The target was the archaeal large ribosomal subunit protein eL30.

Target sequence: MDIDKELRRADRTGEVVLGSKKVLEAIKHGNAKLVLITPNCSDSTTLEINQTTELGKIPTHMYNGTSEDLGLAFGKPFLVSAAAIIDPGNSQILQLGGTISES

Starting nanobody, numbered sequentially along the chain: EVQLVESGGGLVQPGGSLRLSCAASGSISKIPIMAWYRQAPGKGRELVAGITEKKKSRYADSVKGRFTISRDNAKNTLYLQMNSLRPEDTAVYYCAFGIRDSDNGTGFTYWGQGTLVTVSS

All structures and effects described here came from comparing computed models of the complex, and none was measured.

The first variant, T52→S, altered a CDR2 threonine that only grazed target E68, D69 and L72. The prediction was that, should it be adopted, the target would be held far more weakly. No reliable binding pose emerged, so the contacts could not explain why one methyl group mattered so much. The starting design was kept.

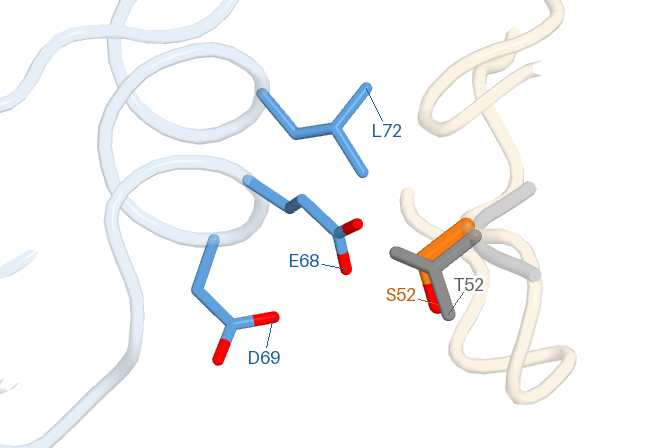
T52→S near target E68, D69 and L72, with the old side chain gray, the new one orange and target residues blue. Each close-up shows one of several predicted models, with close polar atoms joined by dashes; a bond that most other predictions lack is treated as absent in the text.

I33→L changed a CDR1 residue nestled against target E68, L72, P77, F78 and L79. Upon this mutation, the complex was predicted to form about as readily, and isoleucine stayed. Leucine kept target L72, P77 and F78 but lost E68 and L79, suggesting that covering the middle of this hydrophobic patch was enough.

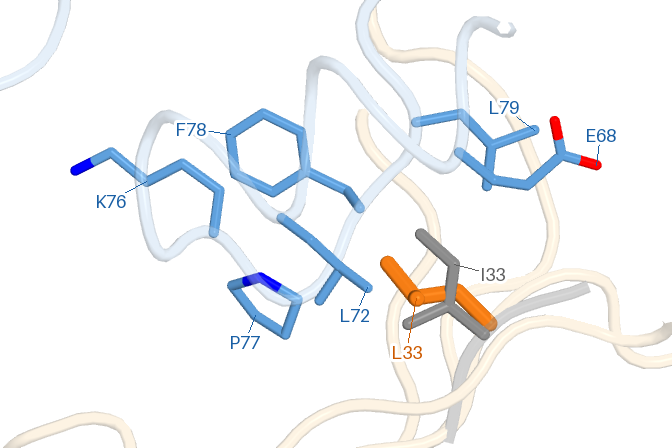
I33→L among target E68, L72, K76, P77, F78 and L79.

F97→D replaced a CDR3 phenylalanine that just brushed target P77. With aspartate there, the modelled association deteriorated sharply, and the mutation was dropped. The binder could no longer be placed with confidence. Since the ring had touched so little of the target, it may have been supporting CDR3 itself.

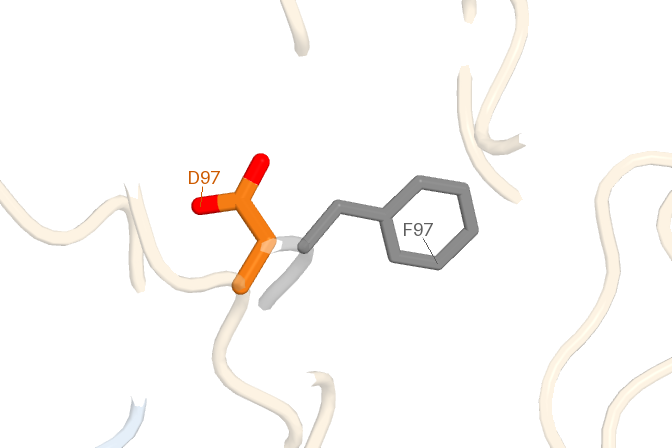
F97→D, with no target residue near enough to draw.

I33→W + D103→T changed both the isoleucine on the hydrophobic patch and a CDR3 aspartate that lay against target K21, their backbones hydrogen-bonded. When the pair was applied, predicted binding weakened greatly, and neither was kept. There was no dependable pose. Tryptophan may have been too bulky for the patch, though its effect was not isolated.

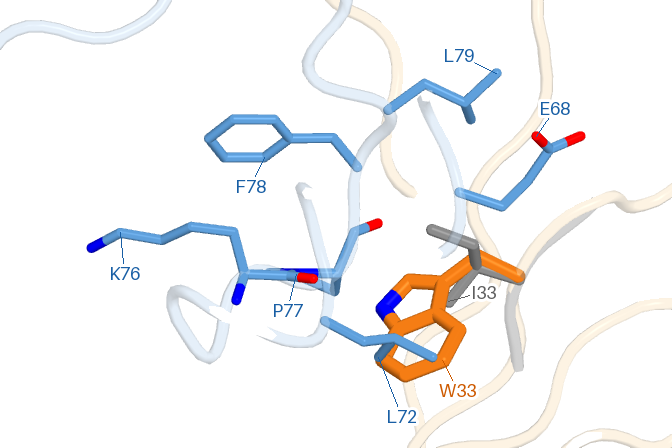
I33→W laid onto the earlier design's pose, with target E68, L72, K76, P77, F78 and L79.

Next came P32→L + E53→S + K56→H. In CDR1, P32 rested on target E68 and L79; in CDR2, E53 had no steady partner and K56 formed a salt bridge with target D69. Carrying all three, the binder was predicted to bind better and became the best design so far. L32 kept proline's contacts, S53 hydrogen-bonded to target E68 through both backbone and side chain, and H56 hydrogen-bonded to target D69. Elsewhere, binder D101 and T109 lost their hydrogen bonds to target S81 and P77, respectively. Trading an acid for a hydrogen-bond donor beside an acidic helix plausibly helped, but the credit belonged to the set.

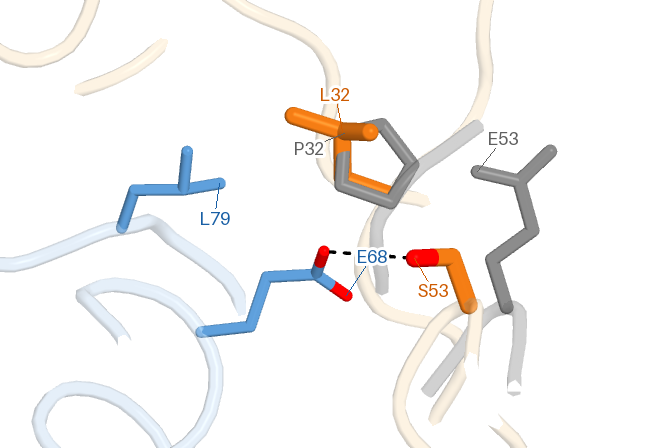
P32→L and E53→S with target E68 and L79.

G105→L added a side chain where CDR3 skimmed target L18, G19 and F78. Once it was made, the binder was expected to grip about as tightly as the best design so far, so glycine remained. The leucine found no lasting contact, which probably explained its indifference.

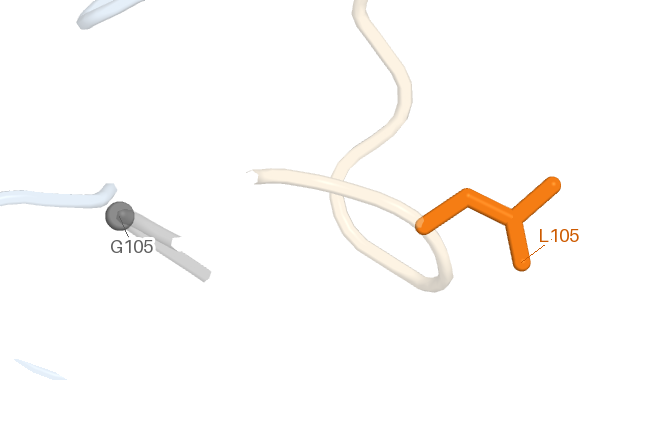
G105→L, with the old binder laid onto the new pose and no target residue near enough to draw.

A96→N + D103→L involved two CDR3 residues: A96 sat against target P77, and the backbone of D103 now hydrogen-bonded to target S20. Were the pair adopted, the target would be held more weakly, according to the prediction, so it was set aside. N96 still met target P77, while L103 only grazed target G19 and S20. Either the lost hydrogen bonds or a polar amide beside the proline ring could have been responsible.

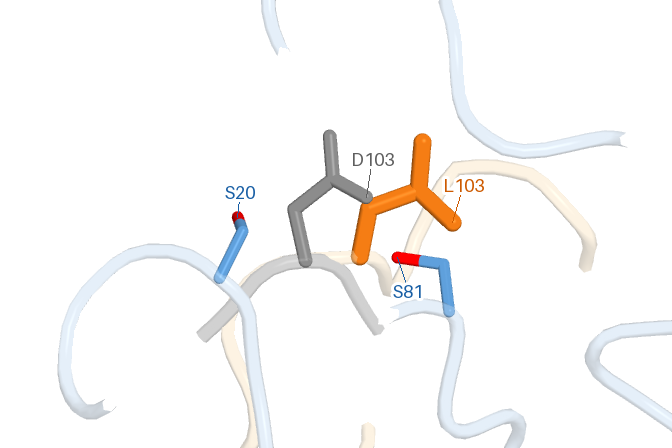
D103→L near target S20 and S81.

S102→W replaced a CDR3 serine that hydrogen-bonded to the backbone of target L79. Upon this change, the modelled complex formed about as readily, and serine was retained. Tryptophan made no steady contact, so the bond appeared dispensable.

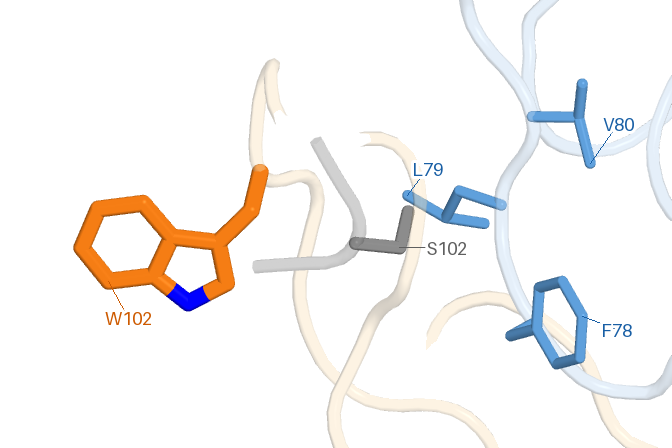
S102→W beside target F78, L79 and V80.

T109→P altered a CDR3 residue leaning on target P77. With proline, the predicted association seemed to hold, and the best design so far was unchanged. P109 leaned on the same ring, so a small nonpolar surface apparently sufficed.

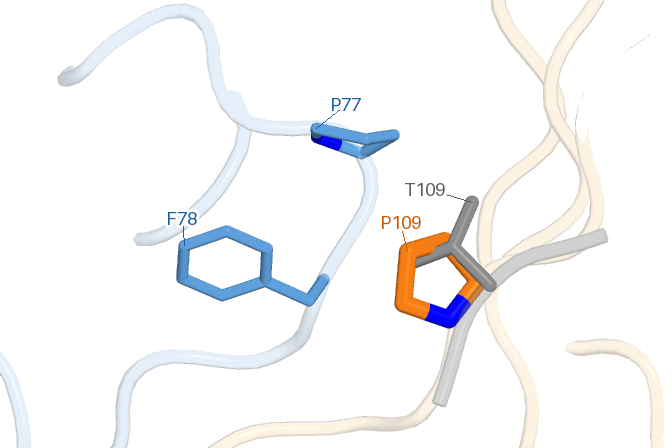
T109→P with target P77 and F78.

T52→S then recurred, in a binder whose threonine now packed against target E68 and D69. When it was applied, computed binding weakened, and threonine stayed. Serine only brushed target E68, D69 and L72, although binder T109 regained its hydrogen bond to the backbone of target P77. Both serine variants pointed to a role for the methyl group, perhaps in seating CDR2 against the helix.

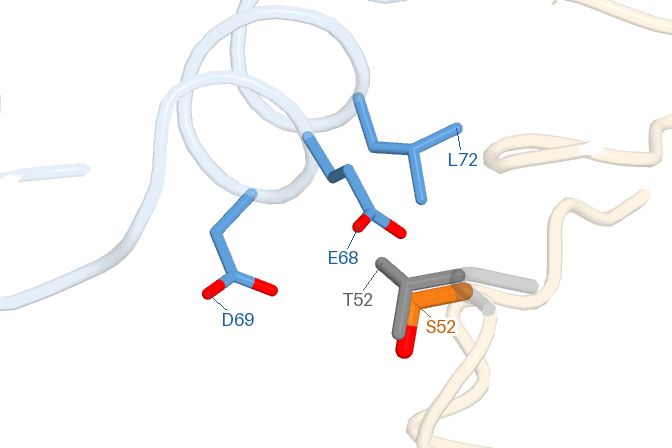
T52→S beside target E68, D69 and L72.

I51→V + T106→A trimmed two peripheral residues, I51 in CDR2 barely reaching target L72 and T106 in CDR3 barely reaching target F78. Carrying both, the binder was predicted to bind like the best design so far, and neither went forward. V51 still grazed target L72 and A106 had no stable contact, so there was probably little to lose.

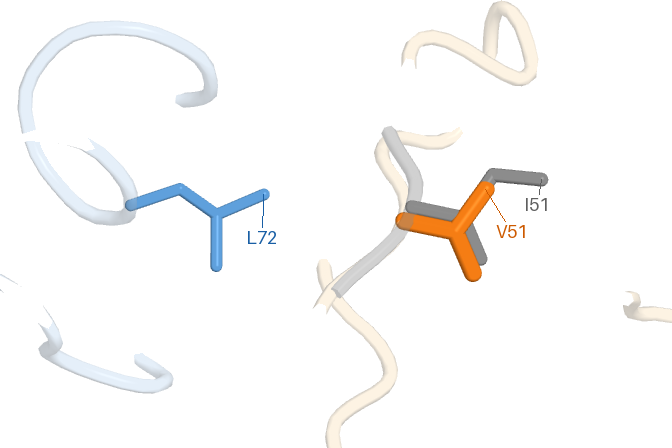
I51→V near target L72.

G107→D put an acid in place of a CDR3 glycine that lightly touched target F78. Once it was made, the binder was expected to grip more tightly, and this became the best design so far. D107 had no steady partner on the target, so the contacts did not explain the gain.

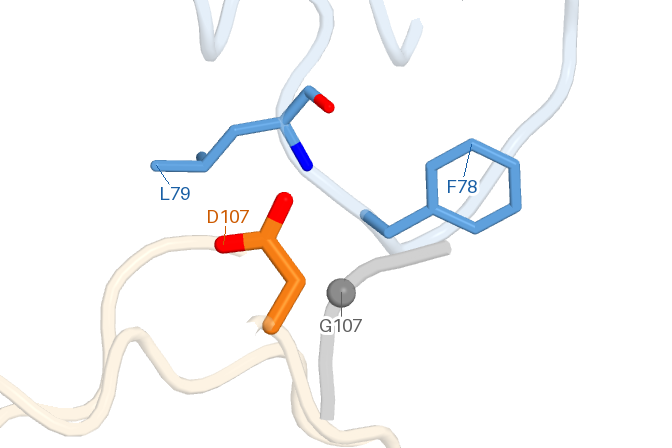
G107→D near target F78 and L79.

In I33→N + I51→L + A96→I, the outgoing I33 covered the hydrophobic patch, I51 grazed target L72 and A96 rested on target P77. Should these be adopted, the prediction ran, the target would be held far more weakly, and they were discarded. No trustworthy pose was found. A polar asparagine on the patch was a likely cause, although crowding at binder position 96 was also possible.

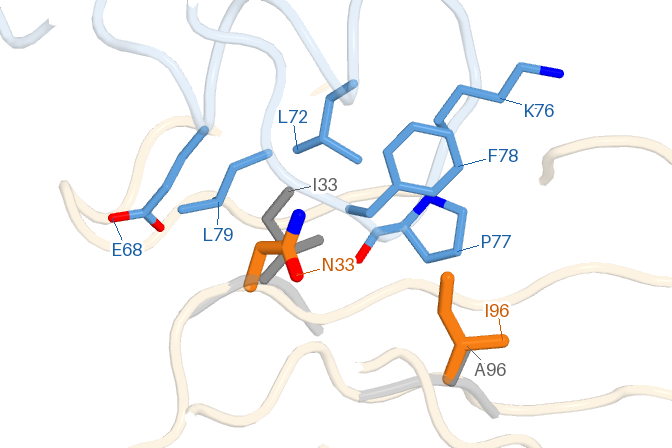
I33→N and A96→I laid onto the earlier design's pose, with target E68, L72, K76, P77, F78 and L79.

G98→E + R100→G + D107→E lay wholly in CDR3, where G98 skimmed target P77, R100 skimmed target L79 and D107 had no steady contact. Upon these mutations, the complex was predicted to form far less readily, and none was kept. Without a confident placement, the cause remained uncertain: glutamate at binder position 98 may have brought charge against a nonpolar surface, or the loop may have changed shape.

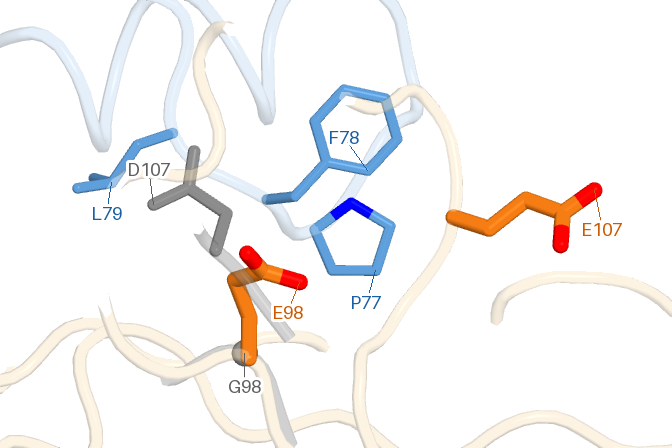
G98→E and D107→E with target P77, F78 and L79.

T106→K changed a CDR3 threonine that by now had no consistent target contact. With lysine, the modelled association held about level, and the mutation was not taken up. K106 also found no partner and presumably faced solvent. The hydrogen bond from binder H56 to target D69, which had lapsed, reappeared in this variant.

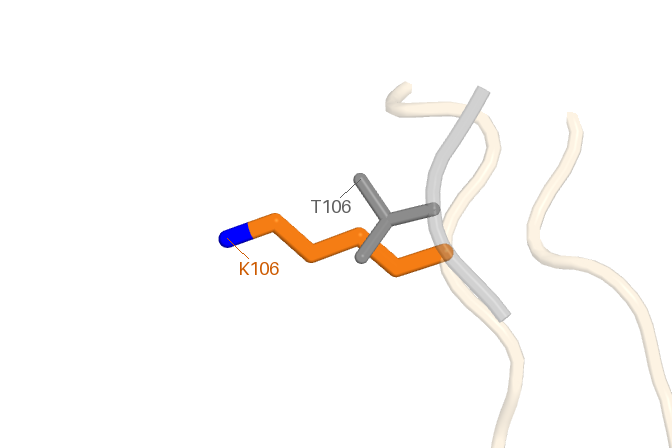
T106→K, with no target residue near enough to draw.

K55→G + G98→L removed a CDR2 lysine with no steady contact and enlarged the CDR3 glycine that skimmed target P77. When both were applied, predicted binding strengthened, giving a new best design so far. G55 had no partner, but L98 packed against target F78 and L79. Framework Y37 and L47 gained packing on target G75 and L72, respectively, and binder H56 bonded to target D69 again, while binder I33 let go of target L79 and binder A96 of target P77. Leucine probably covered the hydrophobic loop more fully, although neither mutation was tested alone.

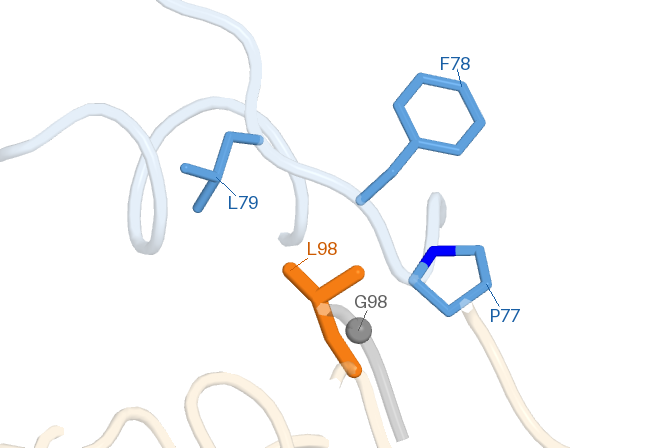
G98→L with target P77, F78 and L79.

That variant was the best overall. It carried P32→L + E53→S + K55→G + K56→H + G98→L + G107→D and was predicted to bind far better than the start, with a confidently modelled interface.

Final sequence: EVQLVESGGGLVQPGGSLRLSCAASGSISKILIMAWYRQAPGKGRELVAGITSKGHSRYADSVKGRFTISRDNAKNTLYLQMNSLRPEDTAVYYCAFLIRDSDNGTDFTYWGQGTLVTVSS

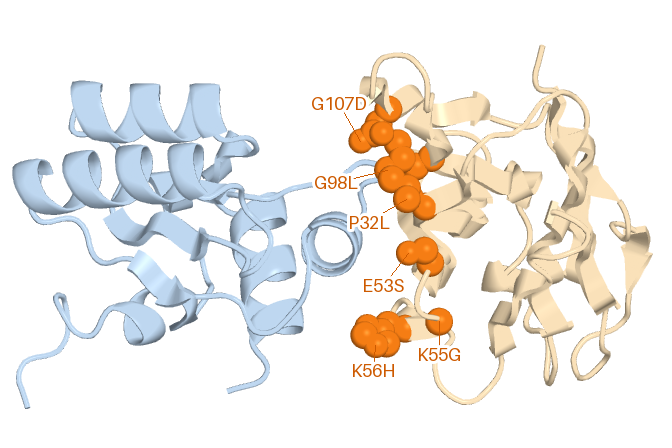
The whole final complex, with the target pale blue, the binder pale orange and side chains that differ from the start as orange spheres.

The predictions favored, above all, nonpolar cover for target L72 and the P77–F78–L79 loop. Binder I33 was central, with leucine an acceptable substitute, and L32, L47, L98, T109 and W111 completed the surface. Binder Y37 and T109 also hydrogen-bonded to the target backbone at G75 and P77. Against the acidic target residues E68 and D69, the favored CDR2 had threonine at 52 and hydrogen-bond donors at 53 and 56. Binder R58 formed salt bridges with target D4 and D69, and binder D61 with target R8, though neither position was varied.

The predictions disfavored serine at binder position 52 and aspartate at 97. Less certainly, because they came with other mutations, they also argued against a very bulky or polar residue at 33, larger residues at 96 and an acid at 98. Large side chains at 102, 105 and 106 brought no predicted benefit, whereas aspartate at 107 was favored over glycine without any steady contact to account for it.